Client: This site mixes aromatic and aliphatic side chains with charged ones and exposed backbone. How does a binder cover the greasy parts while still satisfying the polar groups? The target is a nuclear transport factor 2 family protein from Actinomycetota, possibly a single domain of it.

Target sequence: MELTARYAAALDLLQPEKLRQVFTTDAVWEIVGGARRLDGLDEIMEFMGRPEVHPGAHLMTNVFIDGVEVDPRDGGPLVRLSSRGVFPVGPSDPRNPVAVFYGTYDDDVVRTADGWRIRHRRYRFGS

Starting nanobody: QVQLVETGGGLVQTGGSLRLSCKASGRISSFPYMGWFRQAPGKERDFVAKILPRVGSTTYADSVKGRFTISRDNASNMVYLLMNNLKPEDTAVYYCAALAYPGYAGSRADDYDYWGQGTQVTVSS

Co-folded model of the target and the binder:
């Protein structure tokens, strides 16, 4: 799905302001299990905009719709997406990784006047 | 969900050595990084060392290079910090941490998602 590619590109190019095209203003980004929660687009942009926060390469795969519900806020569609993240991790150059890690994203996606946006992104790390 | 427990702190004289241990409740090879941080009274929590458990790559703060060694044992889910040639300025609470989200570099405390409760290291002159 285009949203997950836009998320990865914004981080890889250090252009966190483009996350406005990905997330709603009130979006939540979190790691499942309570370790980290970012509330609102401003927190997401601030955290994701730090150069030392990300490895410079993100791969999103196996995107599918896990369900469609009625959004209780406005009666519109709430789409549940699932996807896998593939993350090369290296000690000094993210473009030359020494290990590959996997994770799962579970997203709540809503329709806005400007298109589809992620309202809640949940990351679950894998083995 | 992940628990980290540090042991091995204590009182030691200048020039002495200690080995800290961190036991994780889950598989440490599932984390991009595990690390050690320290906090002296009235100061920020400072980076000490990190390790990529899956491959063993290590990184150290400049202030501890050549004196401290981070290592791990994936089979026992342990991370260690061997501290040699200790100085009074090494006095701090030492924390074990684990980074779950691989999008982070692991050089700042804010990158880490799970933390132990800490173990006190005191270096007397």
């Amino acid at each position: 799905m285009e949203l997950t590619a836009r998320y990865a590109a914004a981080l890889d190019l250090l252009q966190p302001e483009k996350l406005r095209q990905v997330f709603t203003t009130d979006a939540v980004w979190e790691i499942v299990g309570g370790a980290r929660r970012l509330d609102g687009l401003d927190e997401i942009m601030e955290f994701m905009g730090r150069p030392e926060v990300h490895p410079g390469a993100h791969l999103m795969t196996n995107v599918f719709i896990d369900g469609v519900e009625v959004d209780p806020r406005d009666g519109g569609p709430l789409v549940r997406l699932s996807s896998r993240g593939v993350f090369p991790v290296g000690p000094s150059d993210p473009r030359n990784p020494v290990a590959v890690f996997y994770g799962t994203y579970d997203d709540d996606v809503v329709r806005t006047a400007d298109g589809w946006r992620i309202r809640h992104r949940r990351y679950r790390f894998g083995s | 969900q992940v628990q980290l427990v540090e042991t091995g702190g204590g009182l030691v004289q200048t020039g002495g050595s200690l080995r800290l241990s961190c036991k994780a409740s889950g598989r440490i090879s599932s984390f991009p990084y595990m690390g050690w941080f320290r906090q002296a009274p009235g100061k920020e929590r400072d980076f000490v060392a990190k390790i990529l458990p899956r491959v063993g790559s290590t990184t150290y703060a400049d202030s501890v290079k050549g004196r401290f060694t981070i290592s791990r044992d994936n089979a026992s889910n342990m991370v260690y910090l061997l501290m040699n040639n200790l100085k009074p300025e090494d006095t701090a609470v030492y924390y074990c941490a684990a980074l779950a989200y691989p999008g982070y570099a692991g050089s700042r405390a804010d990158d880490y998602d799970y933390w132990g409760q800490g173990t006190q290291v005191t270096v007397s002159s």

Consultant: All the structures and binding changes here are computed predictions, not observations. Numbering runs sequentially along each chain, without an antibody scheme. Each variant is compared with the baseline, the best design up to that point.

Client: What do p.Asp111Ile and p.Tyr112Asn do together in CDR3?

Consultant: They are predicted to be deleterious. In the baseline, Asp111 forms a salt bridge with target Arg50, and the backbone of Tyr112 hydrogen-bonds to target Arg36. The variant has no reliable docked structure, and the two effects cannot be separated.

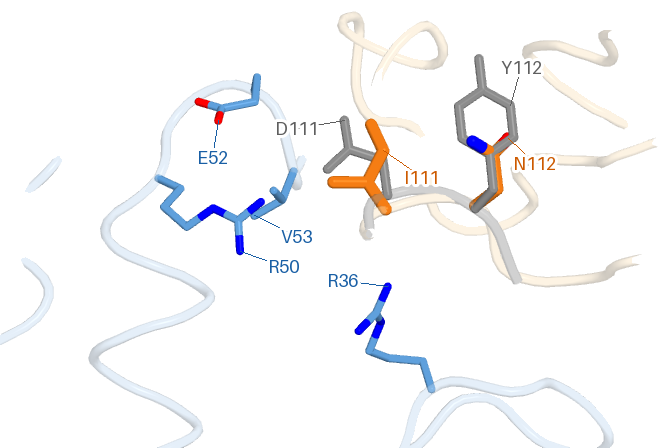
p.Asp111Ile and p.Tyr112Asn with target Arg36 and Arg50; in close-ups, old side chains are gray, new ones orange and target residues blue. The close-ups each come from a single predicted structure, whose polar contacts are dashed; the text follows the consensus of the predictions, so the two can differ.

Client: What about p.Tyr33Arg in CDR1 with p.Tyr112Asp?

Consultant: That pair is expected to hurt. Binder Tyr33 rests against target Val89 and hydrogen-bonds to the backbone of target Gly90. Arginine may suit that nonpolar contact poorly, but position 112 also changes and the binding arrangement is uncertain.

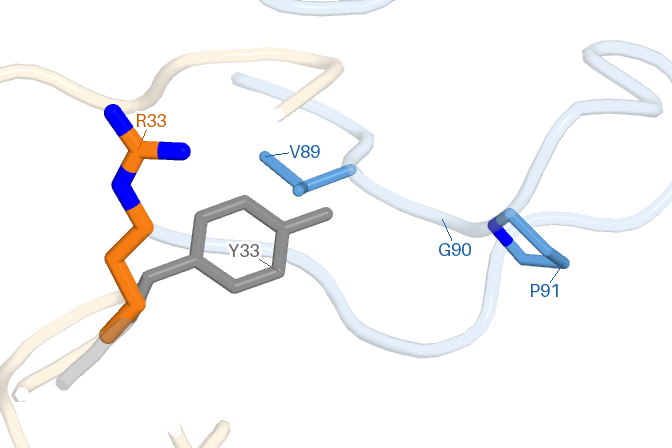
p.Tyr33Arg with target Val89, Gly90 and Pro91.

Client: How does p.Pro102Tyr fare in CDR3?

Consultant: It is predicted to be deleterious. Binder Pro102 lies against the target's strand residues Phe87 and Tyr123. No dependable complex emerges with tyrosine, so I can only infer that a compact ring that restrains the loop fits better.

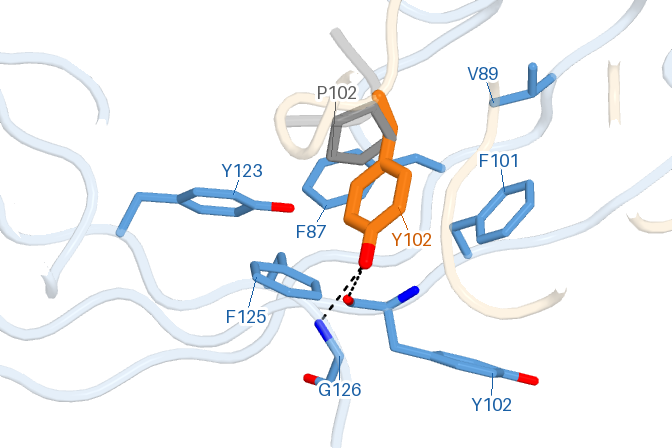
p.Pro102Tyr with target Phe87, Phe101 and Tyr123.

Client: And p.Pro102Met with p.Arg108Met?

Consultant: Expect these to hurt badly. Besides replacing the proline, they remove binder Arg108, which pairs with target Glu52, although it also sits near the like-charged target Arg50. The variant cannot be placed with confidence, and either substitution could be responsible.

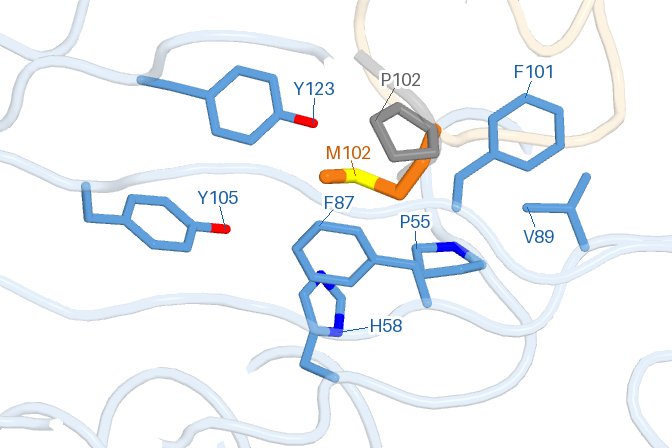
p.Pro102Met with target Phe87, Tyr105 and Tyr123.

Client: What happens with p.Pro32Lys in CDR1?

Consultant: The prediction is strongly deleterious. Binder Pro32 nestles against target Val89 and Phe101. A long, charged lysine plausibly mismatches that hydrophobic patch, though there is no trustworthy geometry to confirm it.

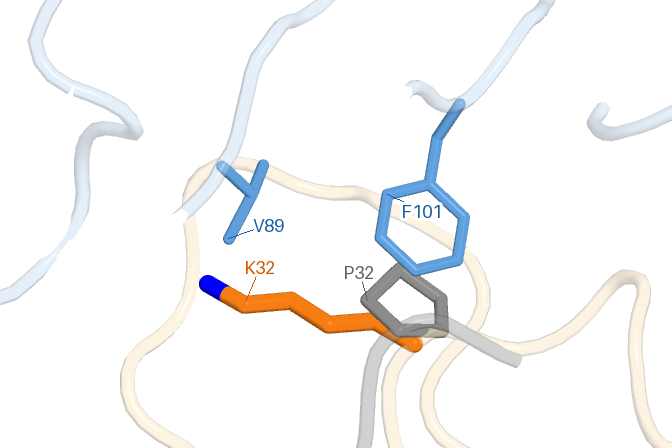
p.Pro32Lys with target Val89 and Phe101.

Client: How about p.Tyr101Phe with p.Tyr112Ser, both in CDR3?

Consultant: Together they are expected to hurt. Binder Tyr101 touches target Trp29 and Tyr123 and hydrogen-bonds to target Tyr7. Phenylalanine keeps the ring but lacks the hydroxyl. That may matter, but the docking is unresolved and the serine could contribute too.

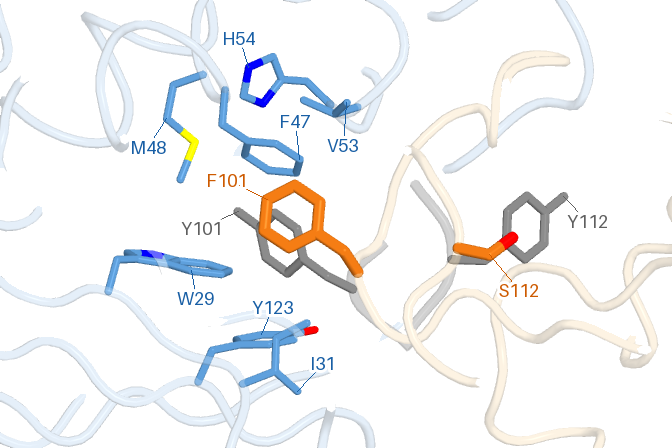
p.Tyr101Phe and p.Tyr112Ser with target Trp29, Phe47 and Tyr123.

Client: What does p.Tyr33Pro do alone?

Consultant: It is predicted to be deleterious. Proline offers neither the broad ring nor the hydroxyl that tyrosine can present to target Val89 and Gly90, and it may distort CDR1. With no convincing bound structure, those remain inferences.

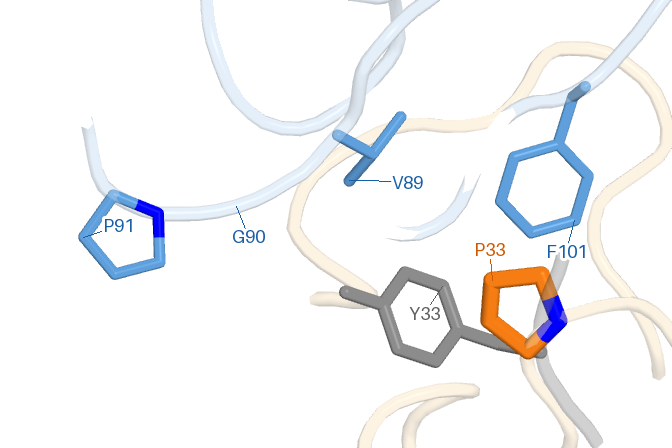
p.Tyr33Pro with target Val89, Gly90 and Pro91.

Client: And p.Tyr104Thr in CDR3?

Consultant: This is expected to help, and it becomes the baseline. Tyrosine touches target Phe47 and Val53, whereas threonine keeps only Phe47. Losing a contact does not itself explain a gain, but a smaller side chain may let the loop settle better against the helix bearing Phe47.

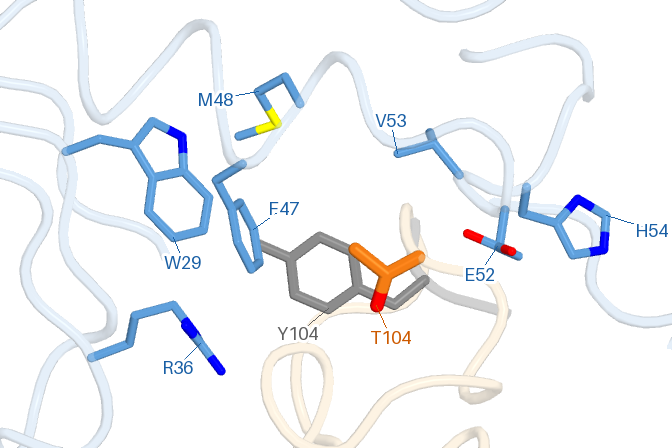
p.Tyr104Thr with target Phe47, Met48 and Val53.

Client: What about its neighbor, p.Gly103Ser?

Consultant: That is predicted to be highly deleterious. Binder Gly103 makes a backbone-to-backbone hydrogen bond with target His54, and the serine variant finds no credible placement. Such a close approach may need glycine's small size or its unusual backbone angles.

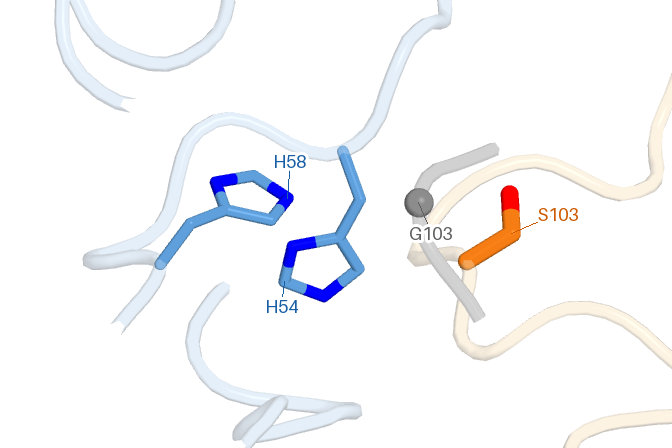
p.Gly103Ser, overlaid on the earlier design's pose, with target His54 and His58.

Client: How does p.Asp113Val in CDR3 compare?

Consultant: It is predicted to be neutral, so the baseline keeps aspartate. A salt bridge with target Arg36 gives way to valine packing against that arginine and target Ala35. Elsewhere, binder Phe31 leaves target Phe125 and binder Asp111 loses its bridge to target Arg50. The new packing may roughly offset those losses.

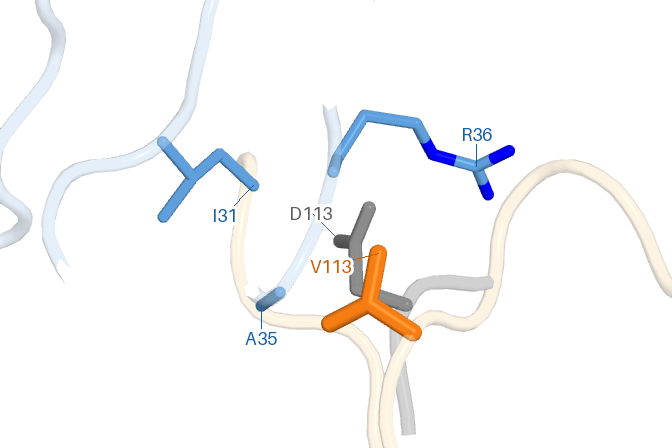
p.Asp113Val with target Ile31, Ala35 and Arg36.

Client: And p.Asp110Phe, in the same loop?

Consultant: The substitution is predicted to be beneficial and is carried forward. Aspartate forms a salt bridge with target Arg50, while phenylalanine lies against Glu46 and Phe47 on the target's helix. The backbone hydrogen bond to target Arg36 survives.

Binder Tyr101 also reaches target Tyr105, and binder Arg108 gains hydrogen bonds to the backbone of target Glu46 and Phe47. Covering the helix seems to outweigh the lost charge pairing, even though the binder's Asp111 also parts from target Arg50, and its Phe31 from target Phe125.

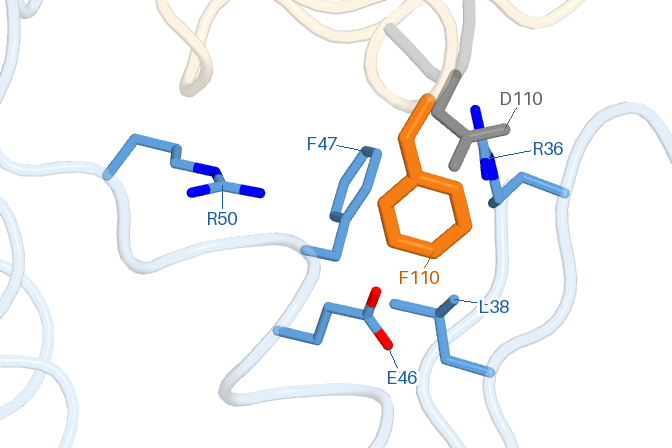
p.Asp110Phe with target Arg36, Glu46, Phe47 and Arg50.

Client: What comes of p.Ala100Leu with p.Asp111Gln, both in CDR3?

Consultant: They are expected to help, and both join the baseline. Binder Ala100 only grazes target Ile31 and Tyr123, while leucine packs against target Ile31 and Phe125. Binder Asp111 by now just brushes target Arg36 and Phe47, whereas glutamine rests on Phe47 and hydrogen-bonds to its backbone.

Elsewhere, binder Ser57 engages target Pro91 and Pro97, and binder Thr104 reaches target Met48, though binder Tyr114 loses its packing on target Ala35. Both substitutions appear to fill loose spots, but neither can be credited alone.

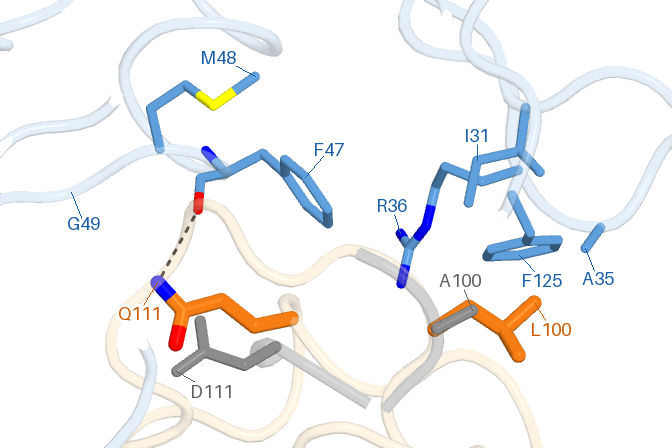
p.Ala100Leu and p.Asp111Gln with target Ile31, Phe47 and Phe125.

Client: What does p.Thr104Tyr do in this setting?

Consultant: Restoring tyrosine is predicted to be strongly deleterious. It keeps target Phe47 but trades Met48 for Val53. Binder Ala105 gains a backbone hydrogen bond with that valine, yet binder Phe110 loses target Leu38 and Glu46, and binder Leu52 loses target Val98. The bulky ring apparently shifts the surrounding interface, consistent with the earlier preference for threonine.

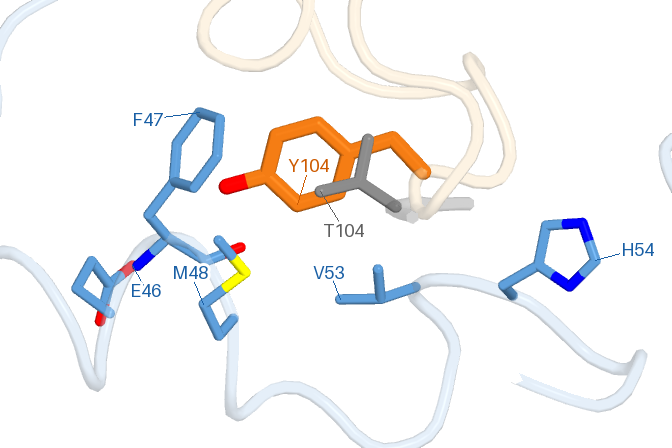
p.Thr104Tyr with target Phe47, Met48 and Val53.

Client: How about p.Tyr101Leu?

Consultant: It is expected to hurt considerably. Binder Tyr101 now sits among target Trp29, Phe47, Met48, Phe87, Tyr105 and Tyr123, hydrogen-bonding to Tyr105. Leucine picks up target Ile31 but gives up Met48, Phe87 and Tyr105, including the hydrogen bond. It seems too short for this aromatic pocket, and new contacts from binder Phe110 and Gln111 do not compensate.

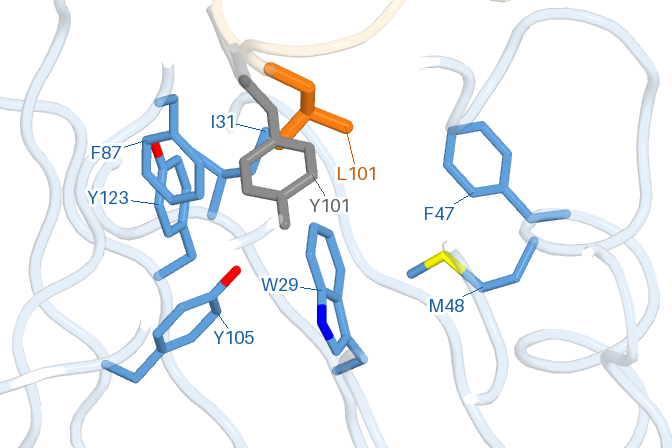
p.Tyr101Leu with target Trp29, Phe87, Tyr105 and Tyr123.

Client: And p.Tyr101Trp?

Consultant: Tryptophan is also predicted to be highly deleterious. It retains much of the pocket and a hydrogen bond to target Tyr105, but no longer packs against Phe87 or Tyr105. In CDR2, binder Arg54, Val55 and Ser57 lose their packing on target Ala99, Pro97 and Pro91, respectively. I infer that the pocket selects for shape, and that the larger ring displaces the binder.

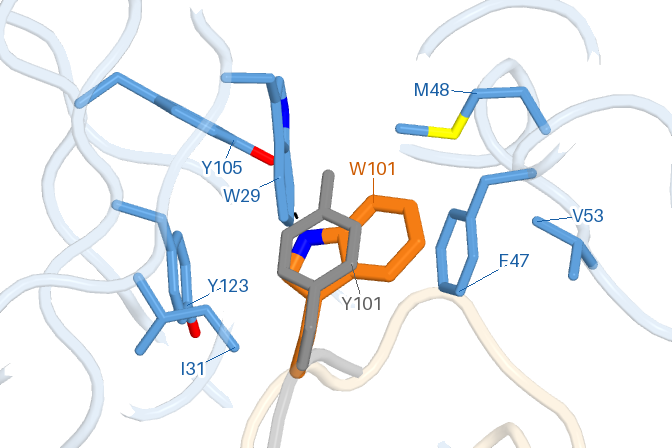
p.Tyr101Trp with target Trp29, Phe47, Tyr105 and Tyr123.

Client: What about p.Pro32Trp with p.Tyr101Glu?

Consultant: Expect that combination to hurt severely. Tryptophan adds bulk where proline meets target Val89 and Phe101, and glutamate brings a charge to the position that occupies the aromatic pocket. Either could be costly, and no well-defined complex is available to distinguish them.

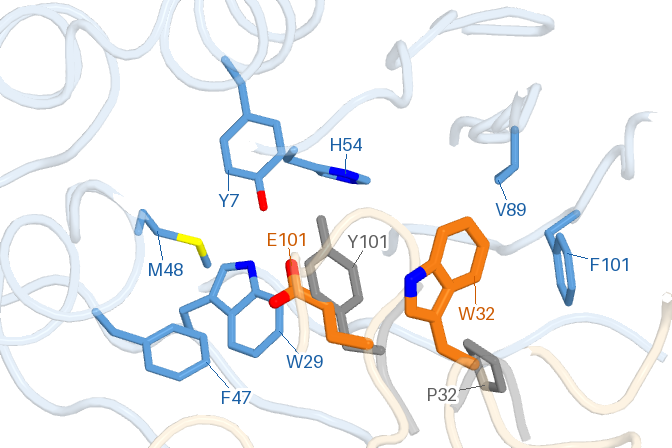
p.Pro32Trp and p.Tyr101Glu with target Trp29, Phe47, Val89 and Phe101.

Client: How does p.Val55Trp fare in CDR2?

Consultant: A large deleterious effect is predicted. Binder Val55 fits against Pro97 and Val98 in a target loop. Tryptophan may be too big for that spot, although its position cannot be modelled reliably.

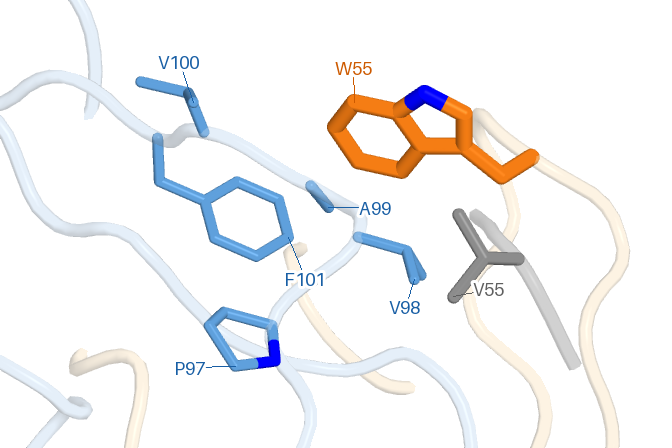
p.Val55Trp with target Pro97, Val98 and Ala99.

Client: And p.Ser29Gly in CDR1 with p.Tyr114Asn in CDR3?

Consultant: These are expected to hurt substantially. Serine and glycine alike only skim target Phe101. Binder Tyr114 has little contact with target Ala35, while asparagine hydrogen-bonds to its backbone and touches target Gly34. Other contacts form too, but binder Leu52 and Val55 lose target Val98, and binder Ser57 loses its hydrogen bond to target Pro97. Gains at one edge may cost CDR2 its grip, though neither substitution can be singled out.

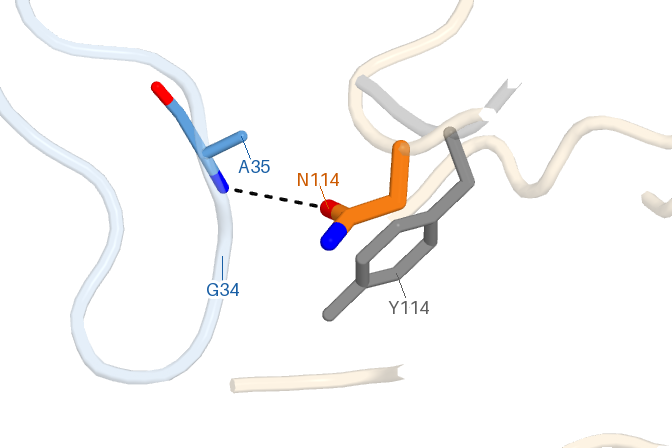
p.Tyr114Asn with target Gly34 and Ala35.

Client: Which design is best overall?

Consultant: The one carrying p.Ala100Leu, p.Tyr104Thr, p.Asp110Phe and p.Asp111Gln. It is predicted to be far better than the starting nanobody, with a confidently modelled interface.

Final sequence: QVQLVETGGGLVQTGGSLRLSCKASGRISSFPYMGWFRQAPGKERDFVAKILPRVGSTTYADSVKGRFTISRDNASNMVYLLMNNLKPEDTAVYYCAALLYPGTAGSRAFQYDYWGQGTQVTVSS

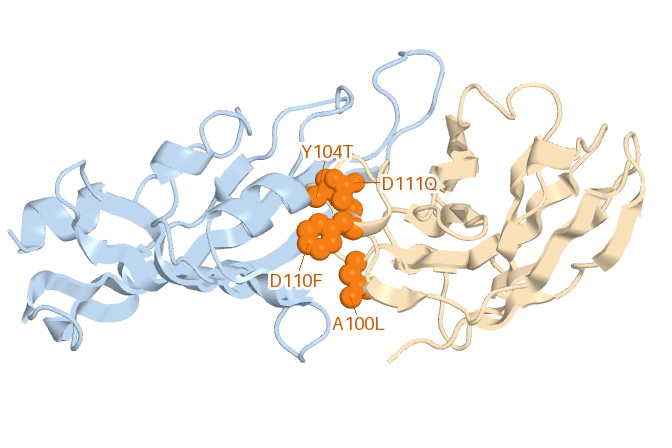
The final complex, with the target pale blue, the binder pale orange and side chains that differ from the start as orange spheres.

Client: So what does this target want from a binder?

Consultant: The predictions favor a closely fitted, largely hydrophobic CDR3 with well-placed hydrogen bonds. Binder Tyr101 fills the aromatic pocket and bonds to target Tyr105, followed by compact Pro102, Gly103 and a small residue such as threonine at 104. Phenylalanine at binder position 110 covers the target's helix around Phe47. Leucine at 100 and glutamine at 111 are favored as a pair, the first against target Ile31 and Phe125, the second bonding to the backbone of target Phe47.

On the other flank, the predictions favor keeping binder Pro32 and Tyr33 against target Val89, and CDR2's Leu52, Arg54, Val55 and Ser57 along the target surface from Pro91 to Phe101. Salt bridges look negotiable: those to target Arg50 are absent from the best design, and binder position 113 tolerates valine. Binder Tyr112 is safest retained, although it is only ever changed alongside another residue.

The predictions argue against extra bulk at binder positions 55, 102, 103 and 104, lysine at 32, proline at 33, and either leucine or tryptophan at 101. They also suggest avoiding new local contacts that pull CDR2 away from the target.